# Fitting a nanobody to the strands of an SRPBCC protein

A surface made of beta strands poses an awkward chemical problem. At this site on an SRPBCC family protein from Chloroflexota, greasy leucines and valines lie among threonines, histidines, glutamines and a glutamate. A binder has to cover the nonpolar patches without stranding the polar groups beside them.

Our binder is a nanobody, and each design mutates the running best, the most favorably predicted sequence so far. All structures and binding effects here come from a model, and none is an experimental finding.

Target sequence: MLRDIAATRLIEVFCRQEDALAVIWEIQNIEKTEVKADAVQVNKQTEHTGTYKVRGHFAGIPWHNEFAYVLHEQGFHSTEAHPPASGARIQGGFVAVATGEQSCTILHYEQYVLPQWAVPLKPLIVWYLQWSMQKELHDLRAIILERAAKDMTQSKVSAQTSTLVPKSGPPG

Starting nanobody: QVQLQESGGGLVQPGGSLRLSCAASGSTPYMLGIGWYRQPPGKQREWVATIWIKSVHHYADSVKGRFAISRDNAKNTVYLQMNDLKPEDTAVYYCNARYWLGLSWGQGTQVTVSS

Residues are numbered sequentially along each chain, with no antibody numbering scheme.

## CDR3 and its neighbors

The first design puts phenylalanine in place of Trp52, threonine in place of Arg98 and lysine in place of Trp100. In CDR2, Trp52 covers the target's Leu10, Val97, Thr105 and Leu107. In CDR3, Arg98 hydrogen-bonds to the target's Gln74 and touches Val97, while Trp100 lies against His77, Gln91, Tyr109 and Gln111. The result is less likely to bind, by the model, and has no reliable placement. Shrinking both tryptophans may give up too much surface, but no single mutation can be blamed.

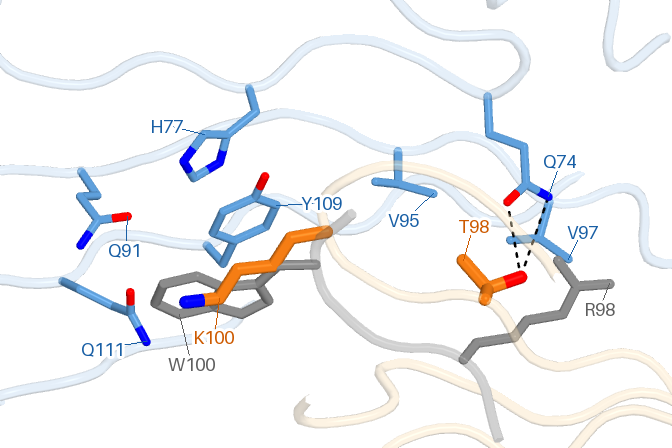
Lysine in place of Trp100 and threonine in place of Arg98, with old side chains gray, new ones orange and target residues, including Gln74, His77 and Tyr109, blue. Dashes in these pictures mark polar contacts in a single prediction; the discussion ignores those that don't recur across predictions.

Next comes serine in place of Gly102, a CDR3 residue with no lasting target contact. Predicted binding is much weaker, and the model cannot settle on a pose. Contacts offer no explanation, though the loop may need a backbone shape that glycine adopts easily.

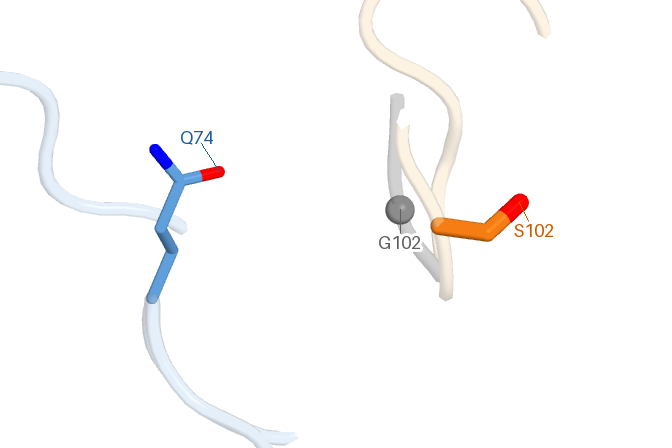
Serine in place of Gly102, near the target's Gln74.

Another design combines glutamate in place of Leu32, phenylalanine in place of Trp100 and aspartate in place of Gly102. Leu32, in CDR1, rests on the target's Val95 and Leu107, Trp100 covers the Tyr109 area, and Gly102 has no partner. This is predicted to destabilize the complex greatly, leaving no dependable pose. Burying a charge on a greasy patch is one plausible cost, and losing the glycine is another.

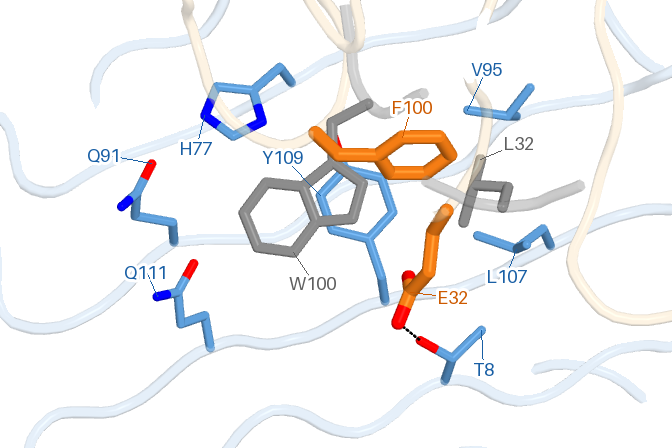
Phenylalanine in place of Trp100 and glutamate in place of Leu32, with the target's Val95, Leu107 and Tyr109.

Glycine in place of Tyr99 removes a CDR3 ring that has no steady hold on the target. By the model, binding becomes far less likely, and the placement is uncertain. The ring may support the loop in this version of the nanobody.

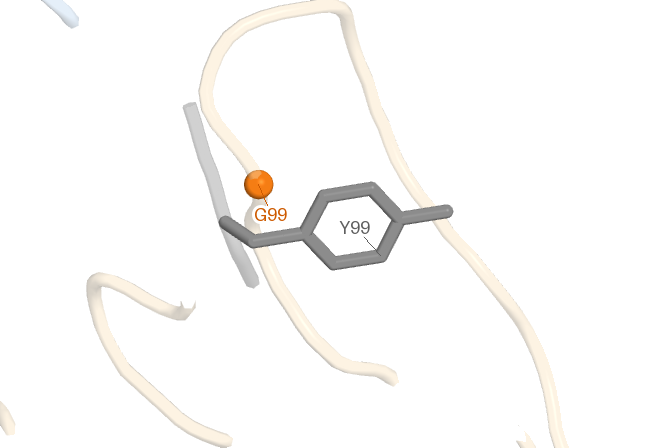
Glycine in place of Tyr99, with no target residue close enough to draw.

## The patch around the target's Leu10, Val95 and Leu107

Here the mutations are tryptophan in place of Leu32, tyrosine in place of Trp52 and isoleucine in place of Val56. The first two positions share the target's Leu107, and Val56 in CDR2 touches Leu10. The design is predicted to bind much more weakly, with no trustworthy pose. A bulky ring at position 32 could crowd the patch, although its effect is not isolated.

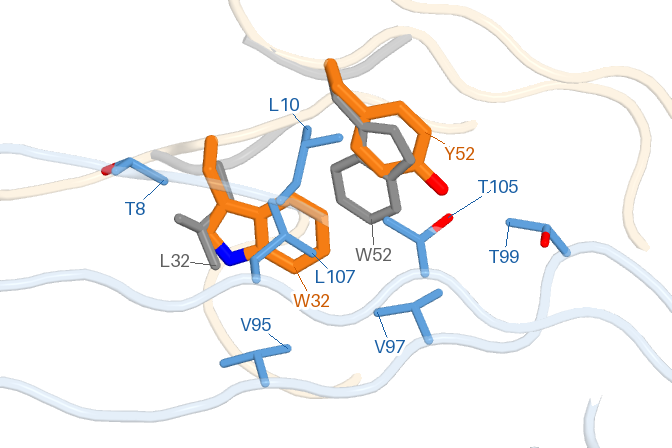
Tyrosine in place of Trp52 and tryptophan in place of Leu32, laid onto the earlier pose beside the target's Leu10, Val95 and Leu107.

Lys54 in CDR2 sits near a like charge, the target's Arg9. The next design has glutamate in place of Lys54, plus tyrosine in place of both Arg98 and Trp100, which reach the target's Gln74 and Tyr109 respectively. Predicted binding weakens, and no clear pose emerges. Any relief from charge repulsion may be outweighed by the CDR3 mutations.

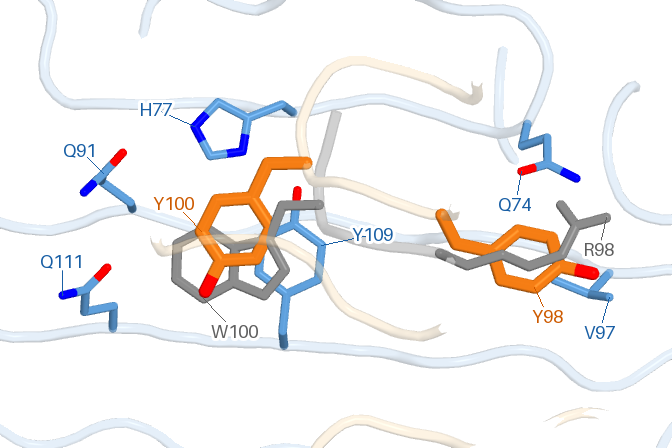
Tyrosines in place of Trp100 and Arg98, with the target's Gln74, His77 and Tyr109.

Now take proline in place of Leu32, leucine in place of Arg98 and methionine in place of Leu101. The old residues meet the target at Val95 and Leu107, at Gln74 and Val97, and at His77, respectively. This combination is far less likely to bind, by the model, which cannot place it reliably. Proline may distort CDR1 while withdrawing leucine's nonpolar contact.

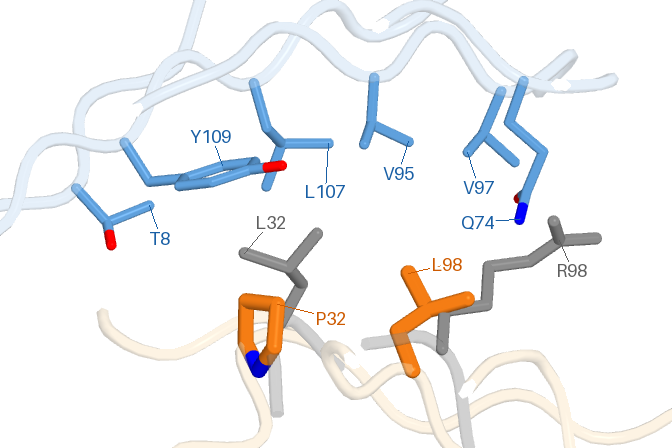
Proline in place of Leu32 and leucine in place of Arg98, laid onto the earlier pose near the target's Gln74, Val95 and Leu107.

## The polar edges at the target's Glu12 and His77

Still working from the starting sequence, this design has lysine in place of His58, alanine in place of Arg98 and serine in place of Leu103. His58 in CDR2 hydrogen-bonds to the target's Glu12 and touches Thr99. Arg98 bonds to the target's Gln74, which Leu103 in CDR3 only grazes. The mutations are predicted to stabilize the complex greatly, and all three enter the running best.

The pose shifts. Lys58 forms a salt bridge with Glu12, the binder's Ser103 settles against Gln74, and framework Tyr37 hydrogen-bonds to the backbone of the target's Ala98. Lys54 leaves Arg9, and Val56 leaves Leu10. The charge pair is an appealing explanation, but the smaller CDR3 side chains may also let the nanobody seat differently.

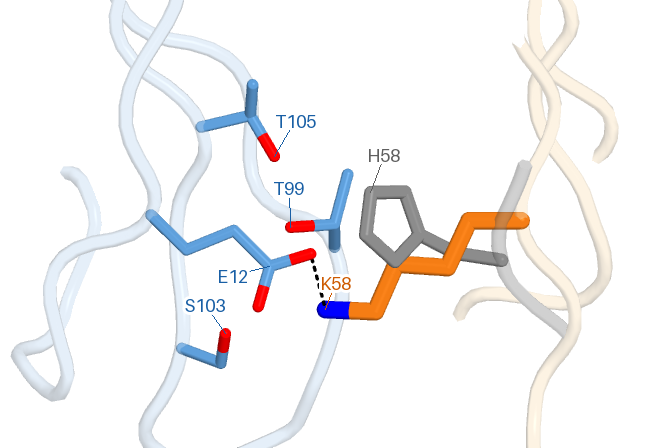
Lysine in place of His58, with the target's Glu12, Thr99 and Thr105.

Arginine in place of Leu101 changes a residue lying against the target's His77. The nanobody is predicted to bind more tightly, so the arginine is carried forward. It keeps the same contact, which leaves the gain unexplained, though a long side chain with a polar tip may suit this edge.

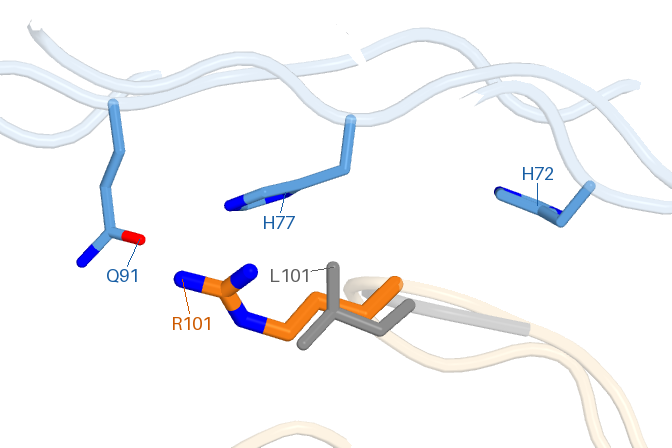
Arginine in place of Leu101, with the target's His72, His77 and Gln91.

The following design has arginine in place of Lys58, threonine in place of Gly102 and alanine in place of Ser103. These residues currently pair with the target's Glu12, brush His72 and rest on Gln74, respectively. The model rates binding as far less likely and finds no convincing pose. Arginine preserves the charge, so the earlier serine result makes the lost glycine a suspect, though not a proven one.

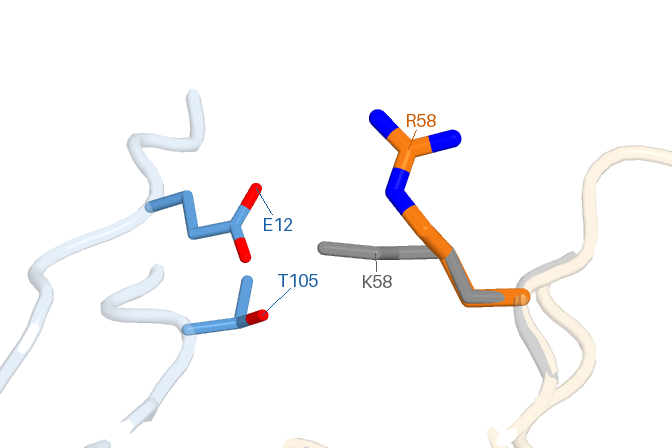
Arginine in place of Lys58, laid onto the earlier pose with the target's Glu12 and Thr105.

## CDR2 and the CDR3 backbone

Phenylalanine in place of Trp52 now appears alone, at the position covering the target's Leu10, Val97, Thr105 and Leu107. Predicted binding tightens, and this becomes the running best. The smaller ring trades Leu10 for Thr99, while Lys58 gains a hydrogen bond to Thr105. Phenylalanine may cover the patch while leaving the lysine more room. The same mutation was in the first design, so a group's outcome says little about each member.

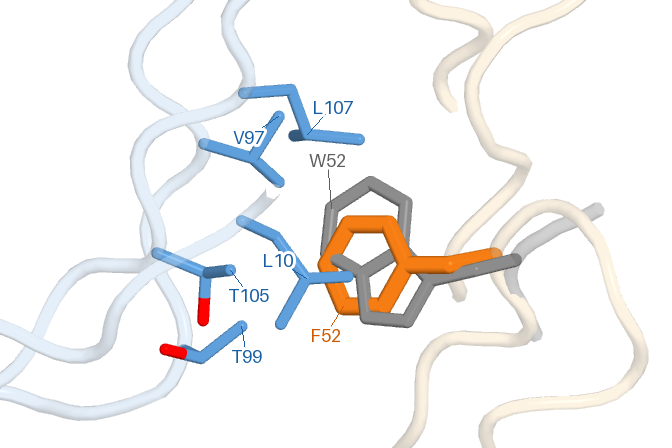
Phenylalanine in place of Trp52, with the target's Leu10, Val97, Thr99, Thr105 and Leu107.

Next are threonine in place of Val56, leucine in place of His57 and proline in place of Trp100. Neither CDR2 residue has a steady contact, whereas Trp100 touches the target's Gln91, Tyr109 and Gln111. Predicted binding hardly changes, and the running best stands. Pro100 nestles against His77 and Tyr109, with backbone hydrogen bonds to His72 and Tyr109. The binder's Ser103 gains a bond to the target's Glu73, while Arg101 loses one to Gln91. These gains and losses may cancel.

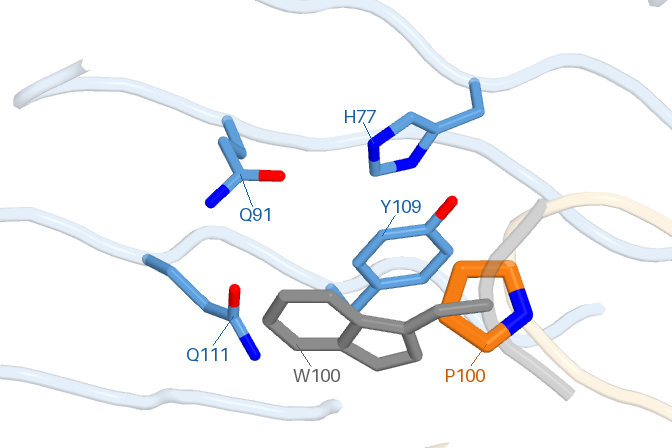
Proline in place of Trp100, with the target's His77, Gln91, Tyr109 and Gln111.

Glycine in place of Tyr99 returns, again removing a ring with no regular target contact. This time the design is about as likely to bind, by the model, and it is not kept. The pose shifts, gaining a bond from Trp100's backbone to the target's His72 but losing the hydrogen bonds of Tyr37 and Lys58. Dependence on this ring seems to vary with the surrounding sequence.

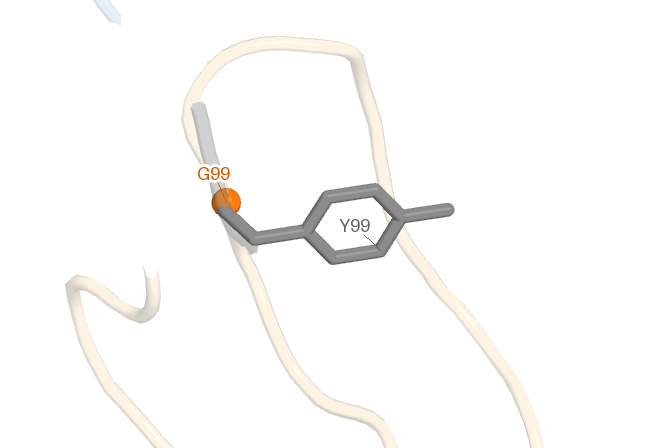
Glycine in place of Tyr99, with no target residue within drawing range.

Another combination has alanine in place of Gly33 in CDR1, aspartate in place of Lys54 and proline in place of Trp100. Of the old residues, only Trp100 holds the target steadily, around Tyr109. The mutations are predicted to stabilize the complex, and all are carried forward.

Pro100 again makes backbone bonds to His72 and Tyr109, and Arg101 again lets go of Gln91. Ala33 lightly touches the target's Val97, Asp54 skims Thr8 and Leu10, and Val56 regains Leu10. Proline may hold CDR3 in a useful shape, but it brought no net gain with its earlier companions and cannot take sole credit.

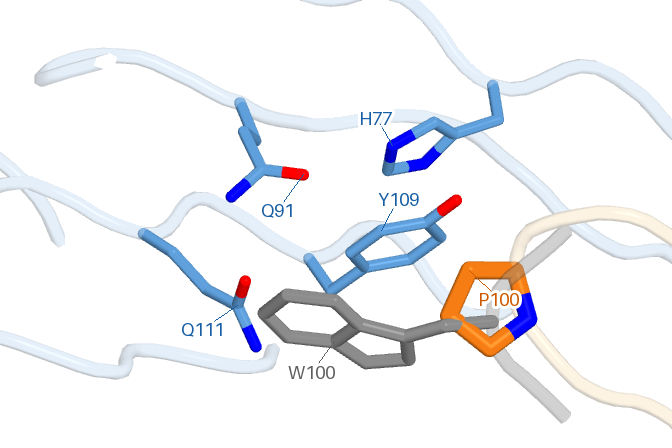
Proline in place of Trp100, beside the target's His77, Tyr109 and Gln111.

## The rim of the interface

Histidine in place of Arg101 revisits the contact with the target's His77. Predicted binding stays about level, so arginine remains. Histidine keeps that contact, while Pro100 loses its bond to Tyr109. A full positive charge appears unnecessary here.

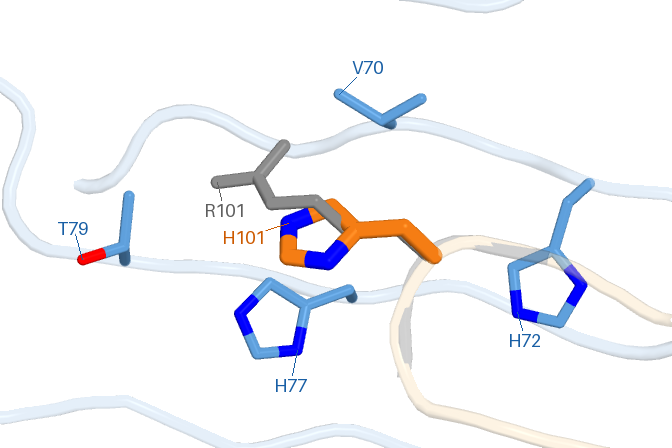
Histidine in place of Arg101, with the target's Val70, His72, His77 and Thr79.

Then come valine in place of Thr50 in CDR2, asparagine in place of Asp54 and methionine in place of Arg101. The old residues brush the target's Thr99, skim Thr8 and Leu10, and lie on His77, respectively. The complex is predicted to be about equally stable, and nothing is adopted. Val50 reaches the target's Val97 and Met101 adds Val70, but Ile53 leaves Thr8, and the Tyr37 bond and Pro100's bond to Tyr109 disappear. The extra nonpolar contact may simply offset those losses.

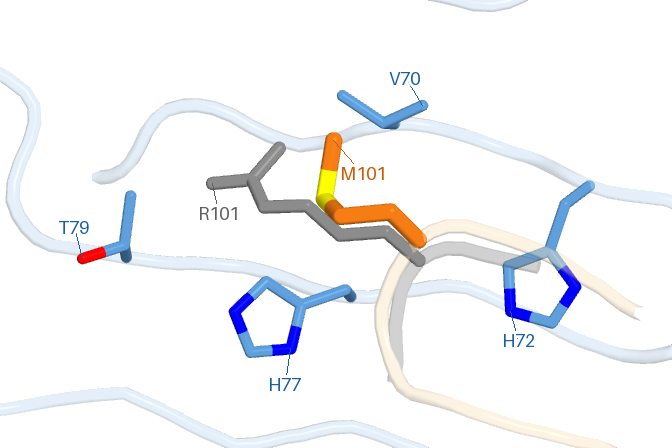
Methionine in place of Arg101, with the target's Val70, His72, His77 and Thr79.

Tyrosine in place of Val56 enlarges a side chain touching the target's Leu10. The model sees little difference in the likelihood of binding, and valine stays. The ring reaches the same leucine, while Lys58 loses its bond to Thr105, so the extra bulk seems to buy nothing.

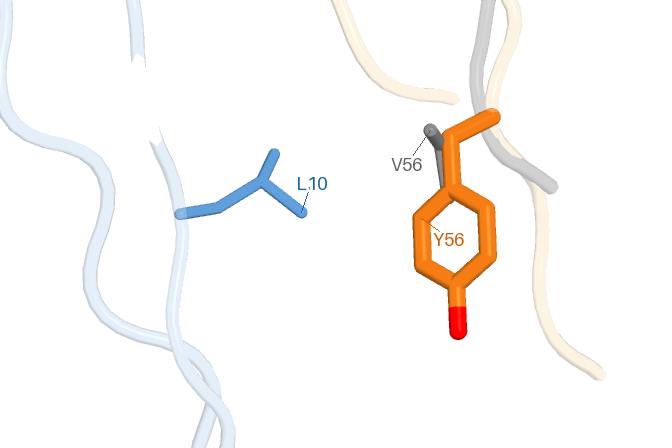
Tyrosine in place of Val56, beside the target's Leu10.

Arginine in place of Thr50 lengthens a residue that just reaches the target's Thr99. This design is predicted to bind more weakly and is set aside. Arg50 lies across Val97 and bonds to the backbone of the target's Ala98, which Tyr37 releases. Despite gains elsewhere, Leu32 loses Leu107 and Val56 loses Leu10. The long, charged side chain probably displaces better-fitting contacts.

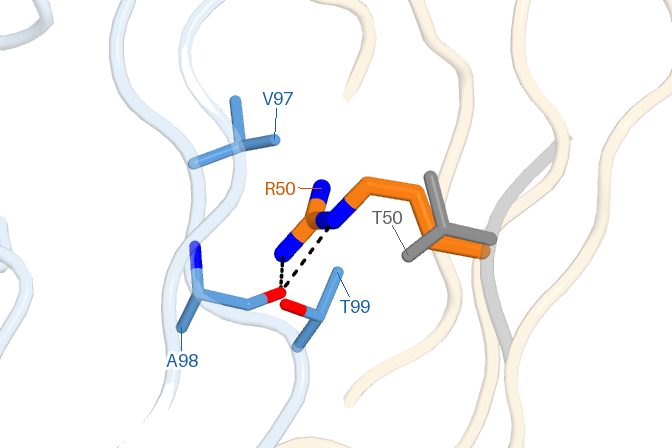
Arginine in place of Thr50, with the target's Val97, Ala98 and Thr99.

## What this target wants

The best design overall is the one that introduces Ala33, Asp54 and Pro100 while retaining Phe52, Lys58, Ala98, Arg101 and Ser103. It is predicted to bind far more tightly than the start, and the model is confident in its interface.

Final nanobody: QVQLQESGGGLVQPGGSLRLSCAASGSTPYMLAIGWYRQPPGKQREWVATIFIDSVHKYADSVKGRFAISRDNAKNTVYLQMNDLKPEDTAVYYCNAAYPRGSSWGQGTQVTVSS

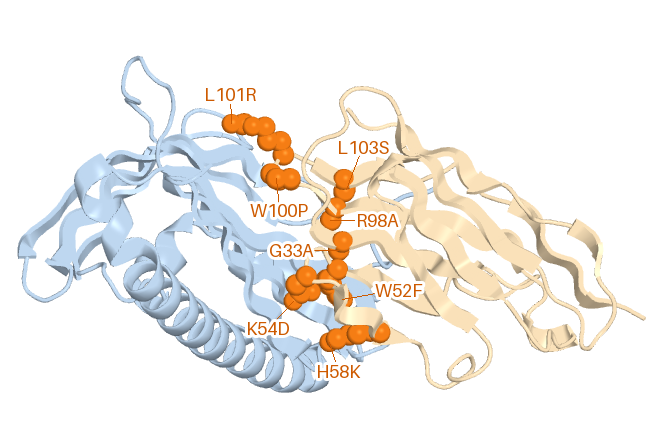
The final complex, with the target pale blue, the binder pale orange and side chains that differ from the start as orange spheres.

The predictions favor moderately sized nonpolar side chains over the strands: binder Leu32 on the target's Val95, Leu107 and Tyr109, Phe52 on Leu10, Val97 and Thr105, and Ile53 and Val56 by Thr8 and Leu10. The framework contributes too, with Tyr37 bonding to the backbone of the target's Ala98, Trp47 covering the stretch from there to Gly100, and Trp105 meeting Pro170 and Pro171.

At the edges, they favor a lysine at binder position 58 to pair with the target's Glu12 and Thr105. The preferred CDR3 has small residues at 98 and 103, with Asn96 and Ser103 meeting the target's Gln74, and a proline at 100 whose backbone bonds to His72 and Tyr109. Most of these choices arrive in groups, so their individual worth is uncertain. Against the target's His77, arginine at 101 outperforms leucine, and histidine does about as well.

The predictions argue against arginine at binder position 50 and against replacing Gly102. They also suggest leaving Leu32 alone, although it is only ever mutated alongside other residues.